Engineer: The site on this bacterial cupin mixes exposed hydrophobic side chains with glutamates, so a nanobody has to cover greasy patches without stranding charges away from water.

The target sequence is MIKRENDMVTEIRERMRGGEGQVIIKHLFKPGEFAGNARLCAHLTLGPGCSIGLHDHQHEEEIFYIIAGEGLLLERPDGPEQVLRSGDAAINQHGSSHSIRNGSDQPLELLALILLTP

The starting nanobody is QVQLVESGGGLVQAGGSLRLSCAASGSDISLYIVGWYRQAPGKQRELVAVILPGGLTSYADSVEGRSTISSDNAKNTVYLQLSSLKPEDTAVYYCNAWVTLGRTRPGKYAYWGQGTQVTVSS

The two are predicted to dock like this:
Amino acid sequence: MIKRENDMVTEIRERMRGGEGQVIIKHLFKPGEFAGNARLCAHLTLGPGCSIGLHDHQHEEEIFYIIAGEGLLLERPDGPEQVLRSGDAAINQHGSSHSIRNGSDQPLELLALILLTP
Amino acid sequence: QVQLVESGGGLVQAGGSLRLSCAASGSDISLYIVGWYRQAPGKQRELVAVILPGGLTSYADSVEGRSTISSDNAKNTVYLQLSSLKPEDTAVYYCNAWVTLGRTRPGKYAYWGQGTQVTVSS
């Protein structure tokens, strides 16, 4: 199955996971369109100053792949922010937490994939 | 390249209304994701409203129900209508336009206007 960009469903989440601003979510495929145990396969865009707040995953893991721009990843409230650039990837596994923010004046684009684990 | 000029700010009484304009030149604004940001003295710039190509909109909680972002493509202009204004809405308002790299465009940036001051008196 091929999904053309014009057929993808786009939504906007305000203050996603307690973050700042909006996250634009373009679903590449939705549940029911792929057979694997996943609940999210989407292209995310965060404008300047926008973020996904710190949250954890249970019985799932989330992969971020940075397509363009620069993201600041945080894995705990008092931890260091790590810079992710185009081509970098991060995985947050069951029982771990993360956030990502766009601290730049340029858009941040990433692929997000959430895989379900037993 | 797109150039953005904001206008429509000013001094207004609490409970009043303003329409901010973001006039674009050099490119068709309807091809861009356009955001309105605001920055109060000593505070971080925050995203207030966004409009996507095709018209989908979203708003910050602080202005939900009191604002409307819209596009007049014939005038190449994006508007932010603010109503029921509060002193907390006092800020410099900026418009910002960007494109995603994943569609068809080479490495493009957010483009910013110069800002327009909104001052809400009690």

Both are numbered sequentially, with no antibody scheme. How firm is the evidence?

Analyst: Every structure and outcome here is a model's prediction, plausible but not measured.

Engineer: Take I33R/L52F/G102V. Binder I33 rests on target I24, binder L52 on target I12 and I24, and the G102 backbone hydrogen-bonds to target E109. Is this variant predicted to bind worse than the start?

Analyst: Yes, worse, and the model cannot place it reliably. A charge and a bulky ring beside the target's isoleucines may fit poorly, but no substitution is isolated.

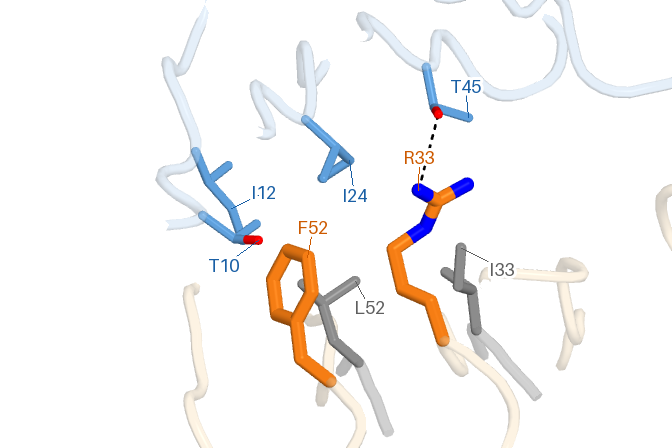
Binder L52F and I33R near target I12 and I24, with old side chains gray, new ones orange and target residues blue. Throughout, dashed lines are the polar contacts of just the one model drawn; some don't hold up in repeat predictions, and the text doesn't count them.

Engineer: In V50T/G102H, CDR2's V50 only grazes target I12 and Q22, and CDR3's G102 has that backbone bond. Is tighter binding predicted?

Analyst: Yes, tighter, and this becomes the working design. T50 hydrogen-bonds to target Q22, and H102 to target E5 in place of E109. Binder S58 and Y59 also gain bonds to target E14, and S58 to Q22. Threonine adds a hydroxyl at about valine's size, which probably suits glutamine, though either substitution could be responsible.

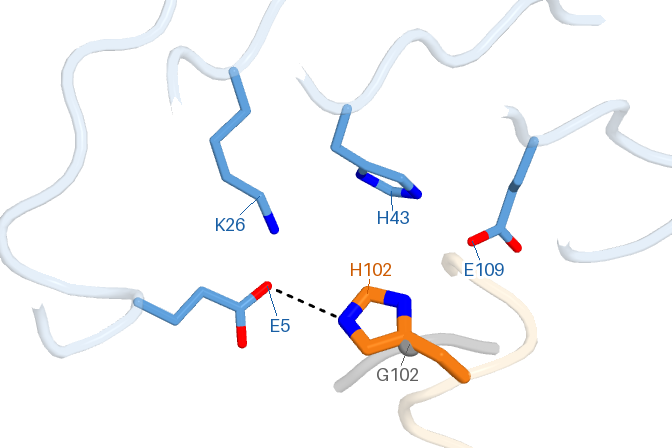
Binder G102H with target E5, K26, H43 and E109.

Engineer: The backbone of CDR2's Y59 now bonds to target E14. Is Y59N likely to reinforce the interaction?

Analyst: No, it is likely left as is, so Y59 stays. N59 merely brushes target E14 and Q22. Binder D61 gains a salt bridge with target R15 but nears the like-charged E14, effects that may cancel.

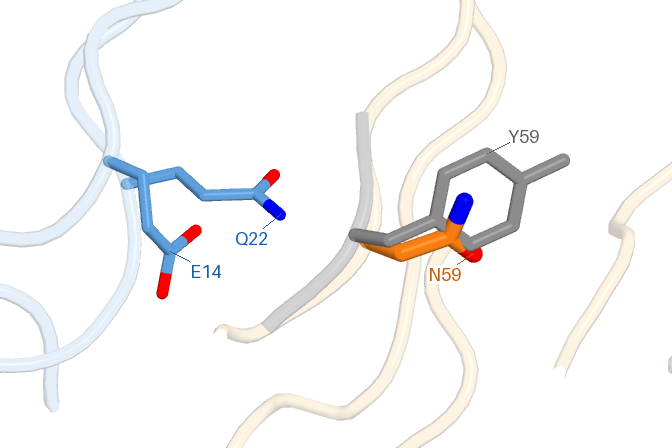
Binder Y59N with target E14 and Q22.

Engineer: In CDR3, L101 packs against target A68 and bonds through its backbone to E109, while R103 lies against target E5 in a salt bridge. Would L101V/R103K be a stronger or weaker candidate?

Analyst: Stronger, the model suggests, and both are kept. V101 retains leucine's contacts and also packs against target E109, while K103 preserves the bridge. Branched valine may steady the bonded backbone, but its share can't be separated from lysine's.

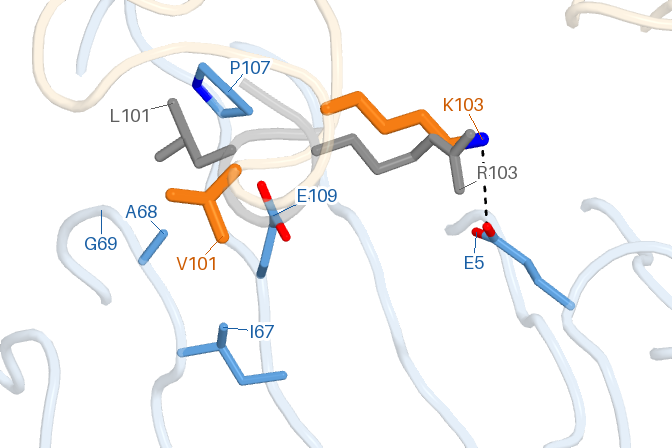
Binder L101V and R103K with target E5, A68 and E109.

Engineer: For L52W/A110R, L52 covers target I12 and I24, and CDR3's A110 skims target D105, Q106 and P107. Is predicted binding worse than the working design's?

Analyst: Yes, far worse, with no dependable pose. Both aromatic replacements for L52 have come with that result, hinting at limited room, though R110 could also be responsible.

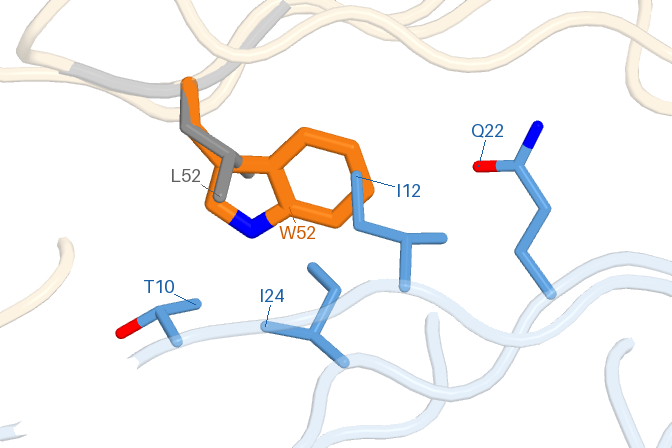
Binder L52W, overlaid on the earlier design's pose, with target I12, Q22 and I24.

Engineer: N96, at the base of CDR3, hardly reaches target P48. Is N96M expected to bind more tightly?

Analyst: Yes, more tightly, and it joins the working design. M96 packs against target P48 and P107, and binder L47 gains contact with target C50. A longer, flexible, nonpolar chain probably suits proline rings better than an amide does.

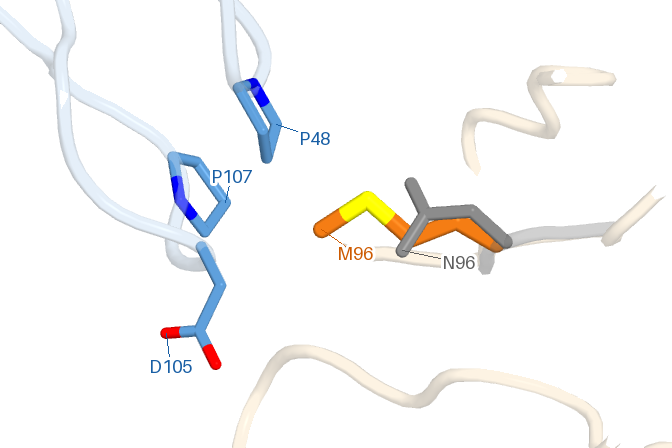
Binder N96M with target P48, D105 and P107.

Engineer: In CDR3, W98 lies against target T45, G47 and P107, and Y109 against P107. Is W98Y/Y109R likely to reinforce the interaction?

Analyst: No, likely undermined, and severely. The nanobody adopts a different pose, where Y98 touches target P107 and hydrogen-bonds to E109, while binder R109 meets target A68 and forms a salt bridge with E109. Attractive contacts in a shifted pose need not mean a better fit, and neither substitution can be blamed individually.

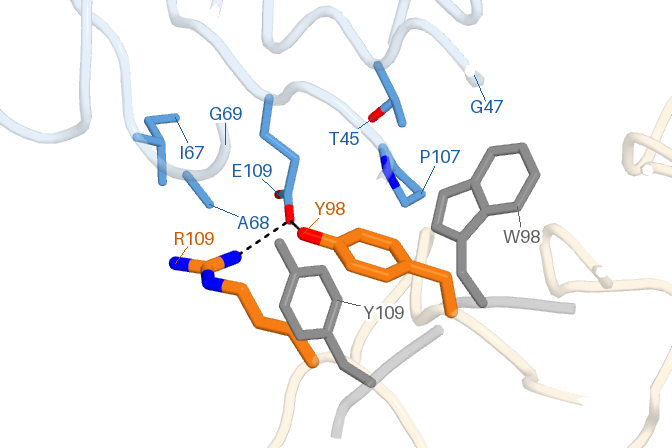
Binder W98Y and Y109R with target T45, G47, A68, P107 and E109.

Engineer: CDR3's T104 has no lasting target contact. Would T104V make a stronger or weaker candidate?

Analyst: Neither; it seems equivalent in the model, so T104 stays. Valine makes no lasting contact either, which presumably explains the indifference.

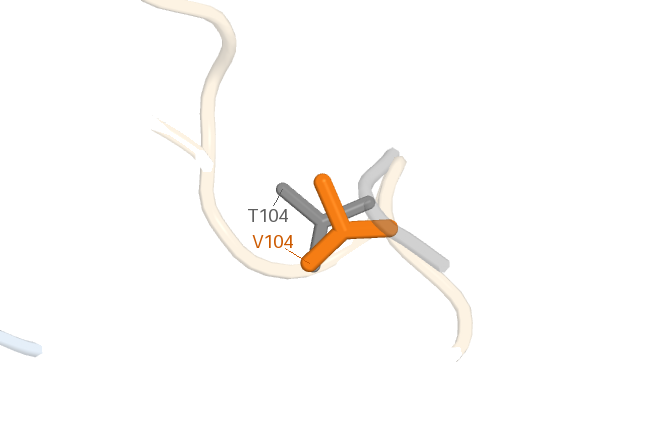
Binder T104V, with no target residue near enough to draw.

Engineer: In T57S/S58I/Y109D, binder T57 grazes target I12, S58 touches I12 and bonds to E14 and Q22, and Y109 rests on target P107. Is predicted binding worse?

Analyst: Yes, far worse. S57 still grazes target I12, and I58 packs against I12 and Q22 without serine's bonds. Binder D109 sits near target E109, and binder D61 near target E14. Binder L47, Y59 and M96 also lose contacts. Repulsion between acids and lost hydrogen bonds may both contribute.

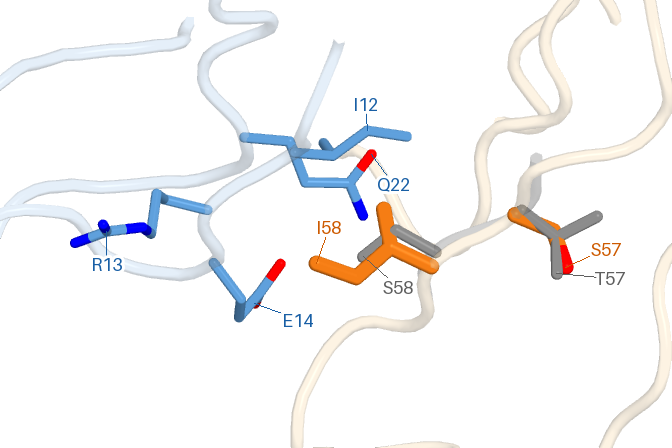
Binder S58I and T57S with target I12, E14 and Q22.

Engineer: S58G/Y109R/A110V replaces the same S58 and Y109, plus A110, which now rests on target P107. Is tighter binding predicted?

Analyst: Yes, tighter, and all three are carried forward. Binder R109 packs against target P107, hydrogen-bonds to its backbone and forms a salt bridge with target E109. V110 stays on P107, while G58 only skims target I12 and Q22. Serine's bonds go, as do those from binder Y59 and W112, and binder D61 nears target E14. Arginine's contacts may outweigh those costs, although it was also in the much weaker W98Y/Y109R, so context seems to matter.

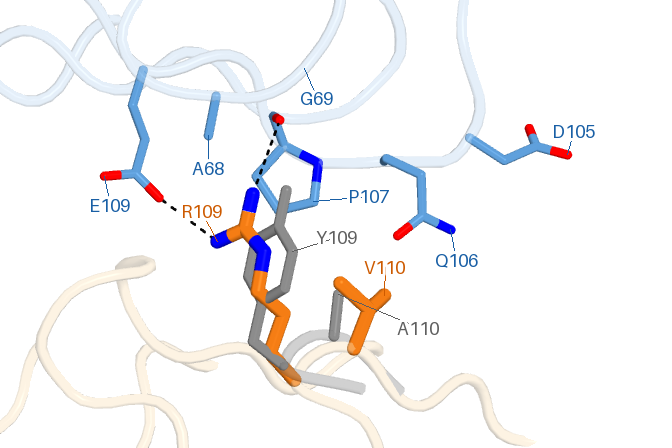
Binder Y109R and A110V with target Q106, P107 and E109.

Engineer: In CDR2, L56 spans target T10, E11 and I12, while Y59 now just brushes target E14 and Q22. Is L56W/Y59D likely to reinforce the interaction?

Analyst: No, likely undermined, by a large margin. W56 touches only target E11, and D59 has no stable contact. Tryptophan may fit that strand poorly, and another acid in the region of target E14 may add to the cost.

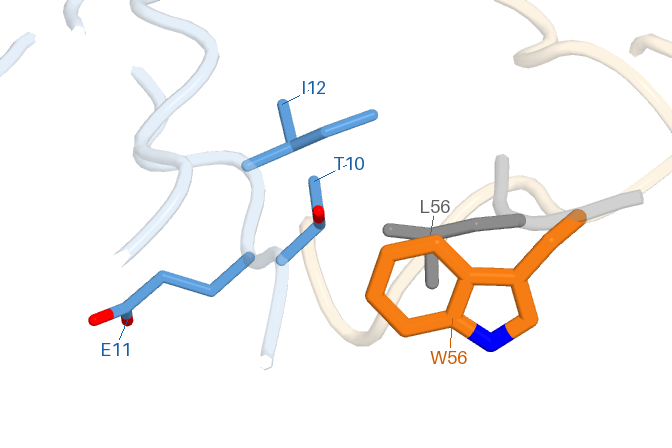
Binder L56W with target T10, E11 and I12.

Engineer: Binder G58 skims target I12 and Q22, V101 packs against target A68 and E109 with a backbone bond to the latter, and V110 rests on target P107. Would G58F/V101M/V110G be stronger or weaker?

Analyst: Far weaker, by the prediction. F58 packs against target I12 and Q22, M101 keeps only the backbone bond, and G110 trades packing for a backbone bond to target Q106. Binder W112 regains a bond to target D105, but binder L47, L52 and L56 lose contact with target C50, I24 and T10 respectively. Bulk at 58 may lift its neighbours away, though CDR3 loses packing too.

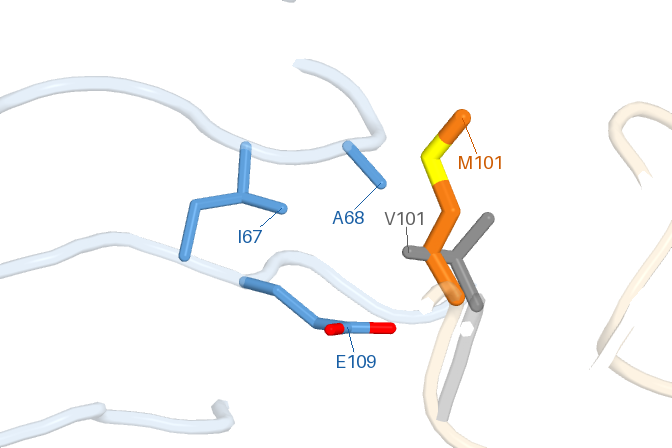
Binder V101M with target I67, A68 and E109.

Engineer: Binder T57 and G58 both graze target I12, and G58 also Q22. Is T57I/G58I predicted to bind worse?

Analyst: Yes, worse. I57 has no lasting contact, while I58 packs against target I12, R13, E14 and Q22, and binder T100 gains target H43. The added contacts don't explain the decline. Still, every variant with a large residue at 58 has fared worse, always alongside other substitutions.

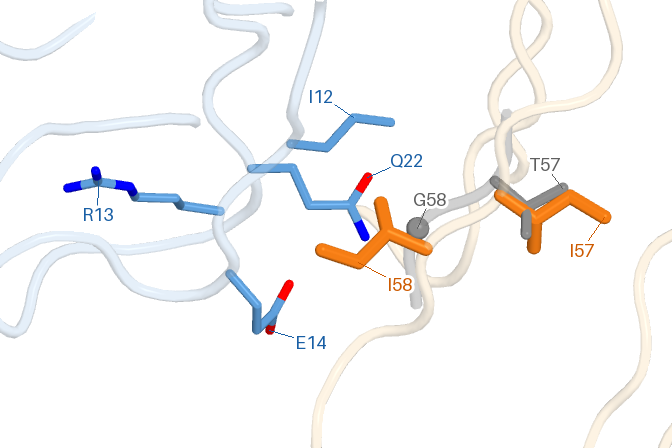
Binder G58I and T57I with target I12, R13, E14 and Q22.

Engineer: Binder H102 bonds to target E5, and binder R109 engages target P107 and E109. Is H102L/R109Y expected to bind more tightly?

Analyst: No, less tightly. L102 finds no stable partner, and Y109 only brushes target Q106 and P107. Losing polar partners for the target's glutamates is the likely cost, though its division between the substitutions is unknown.

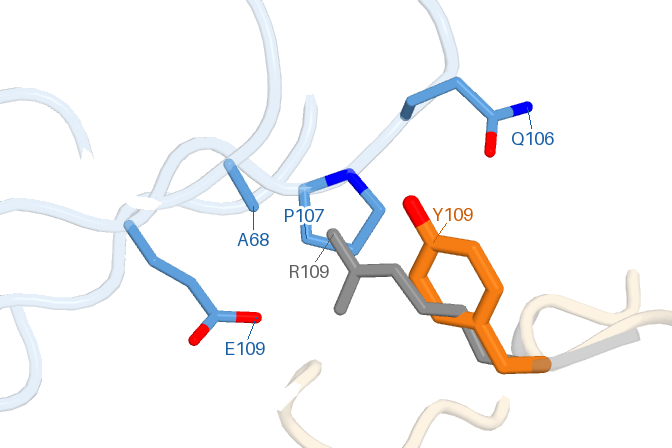
Binder R109Y with target Q106, P107 and E109.

Engineer: Binder V110 rests on target P107. Is V110S likely to reinforce the interaction?

Analyst: No, likely left as is, and V110 stays. Serine still touches target P107 and adds a hydrogen bond to Q106, perhaps worth little more than the bonds to water it replaces.

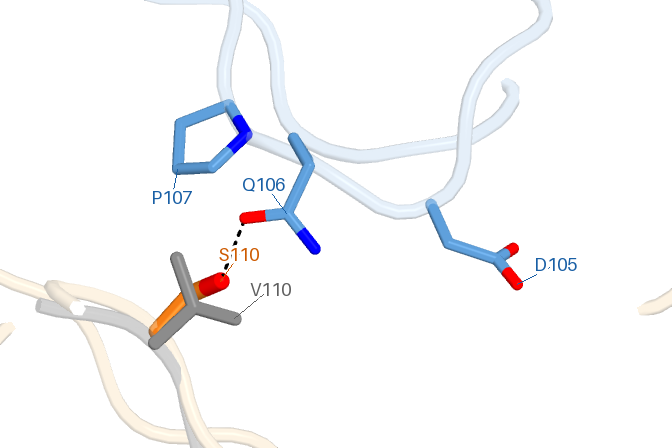
Binder V110S with target D105, Q106 and P107.

Engineer: Binder W98 now packs against target T45 and P107. Would W98Y alone be a stronger or weaker candidate?

Analyst: Neither; it seems equivalent in the model, so W98 stays. Tyrosine covers the same residues, although binder M96 loses its contact with target P107 and binder R109 its bond to that backbone. Either ring apparently serves. This design now contains both Y98 and R109, so their earlier poor showing probably depended on surrounding residues, such as 58 and 110.

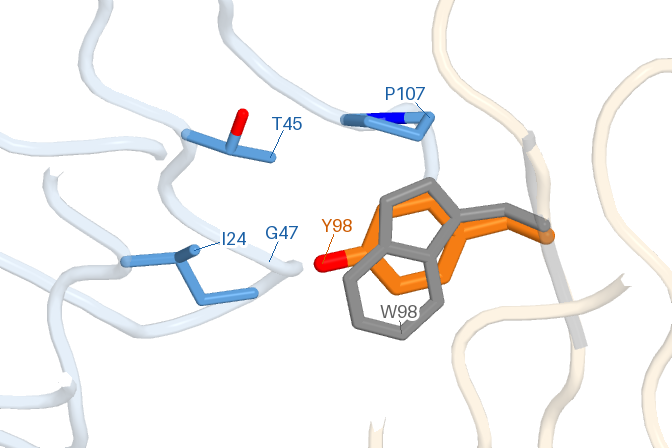
Binder W98Y with target T45, G47 and P107.

Engineer: Which design comes out best overall?

Analyst: The one carrying V50T/S58G/N96M/L101V/G102H/R103K/Y109R/A110V. It is predicted to bind far better than the start, with a confidently modelled interface.

Its sequence is QVQLVESGGGLVQAGGSLRLSCAASGSDISLYIVGWYRQAPGKQRELVATILPGGLTGYADSVEGRSTISSDNAKNTVYLQLSSLKPEDTAVYYCMAWVTVHKTRPGKRVYWGQGTQVTVSS

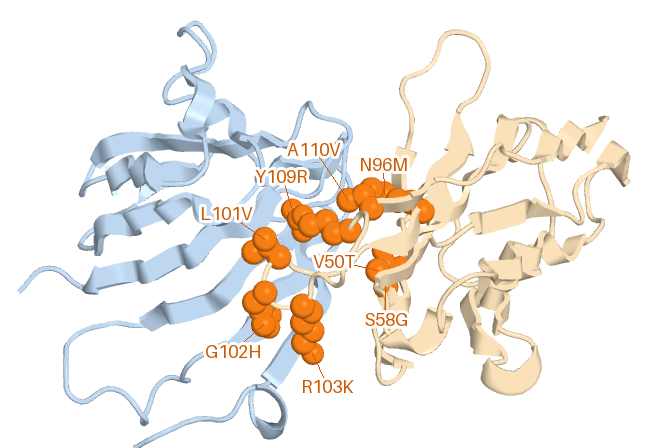
The final complex, with the target pale blue, the binder pale orange and side chains that differ from the start as orange spheres.

Engineer: What does this target want from a binder?

Analyst: The predictions favor nonpolar cover for two patches. Binder I33, L52 and L56 cover the strands around target I12 and I24, with L47 and a hydrogen-bonding T50 at target Q22. Binder Y37, M96, W112 and an aromatic at 98 cover the region of target P48 and P107. Methionine at 96 is the only gain traced to a single substitution.

For the target's glutamates, the predictions favor hydrogen-bond donors and positive charges: binder H102 and K103 at target E5, and binder R109 and the backbone of a compact V101 at target E109. Binder position 104 accepts threonine or valine, and 110 valine or serine.

They lean against arginine at binder position 33, aromatics at 52 or 56, bulk at 58, and acids at 59 or 109, though each of those warnings comes from variants with several substitutions.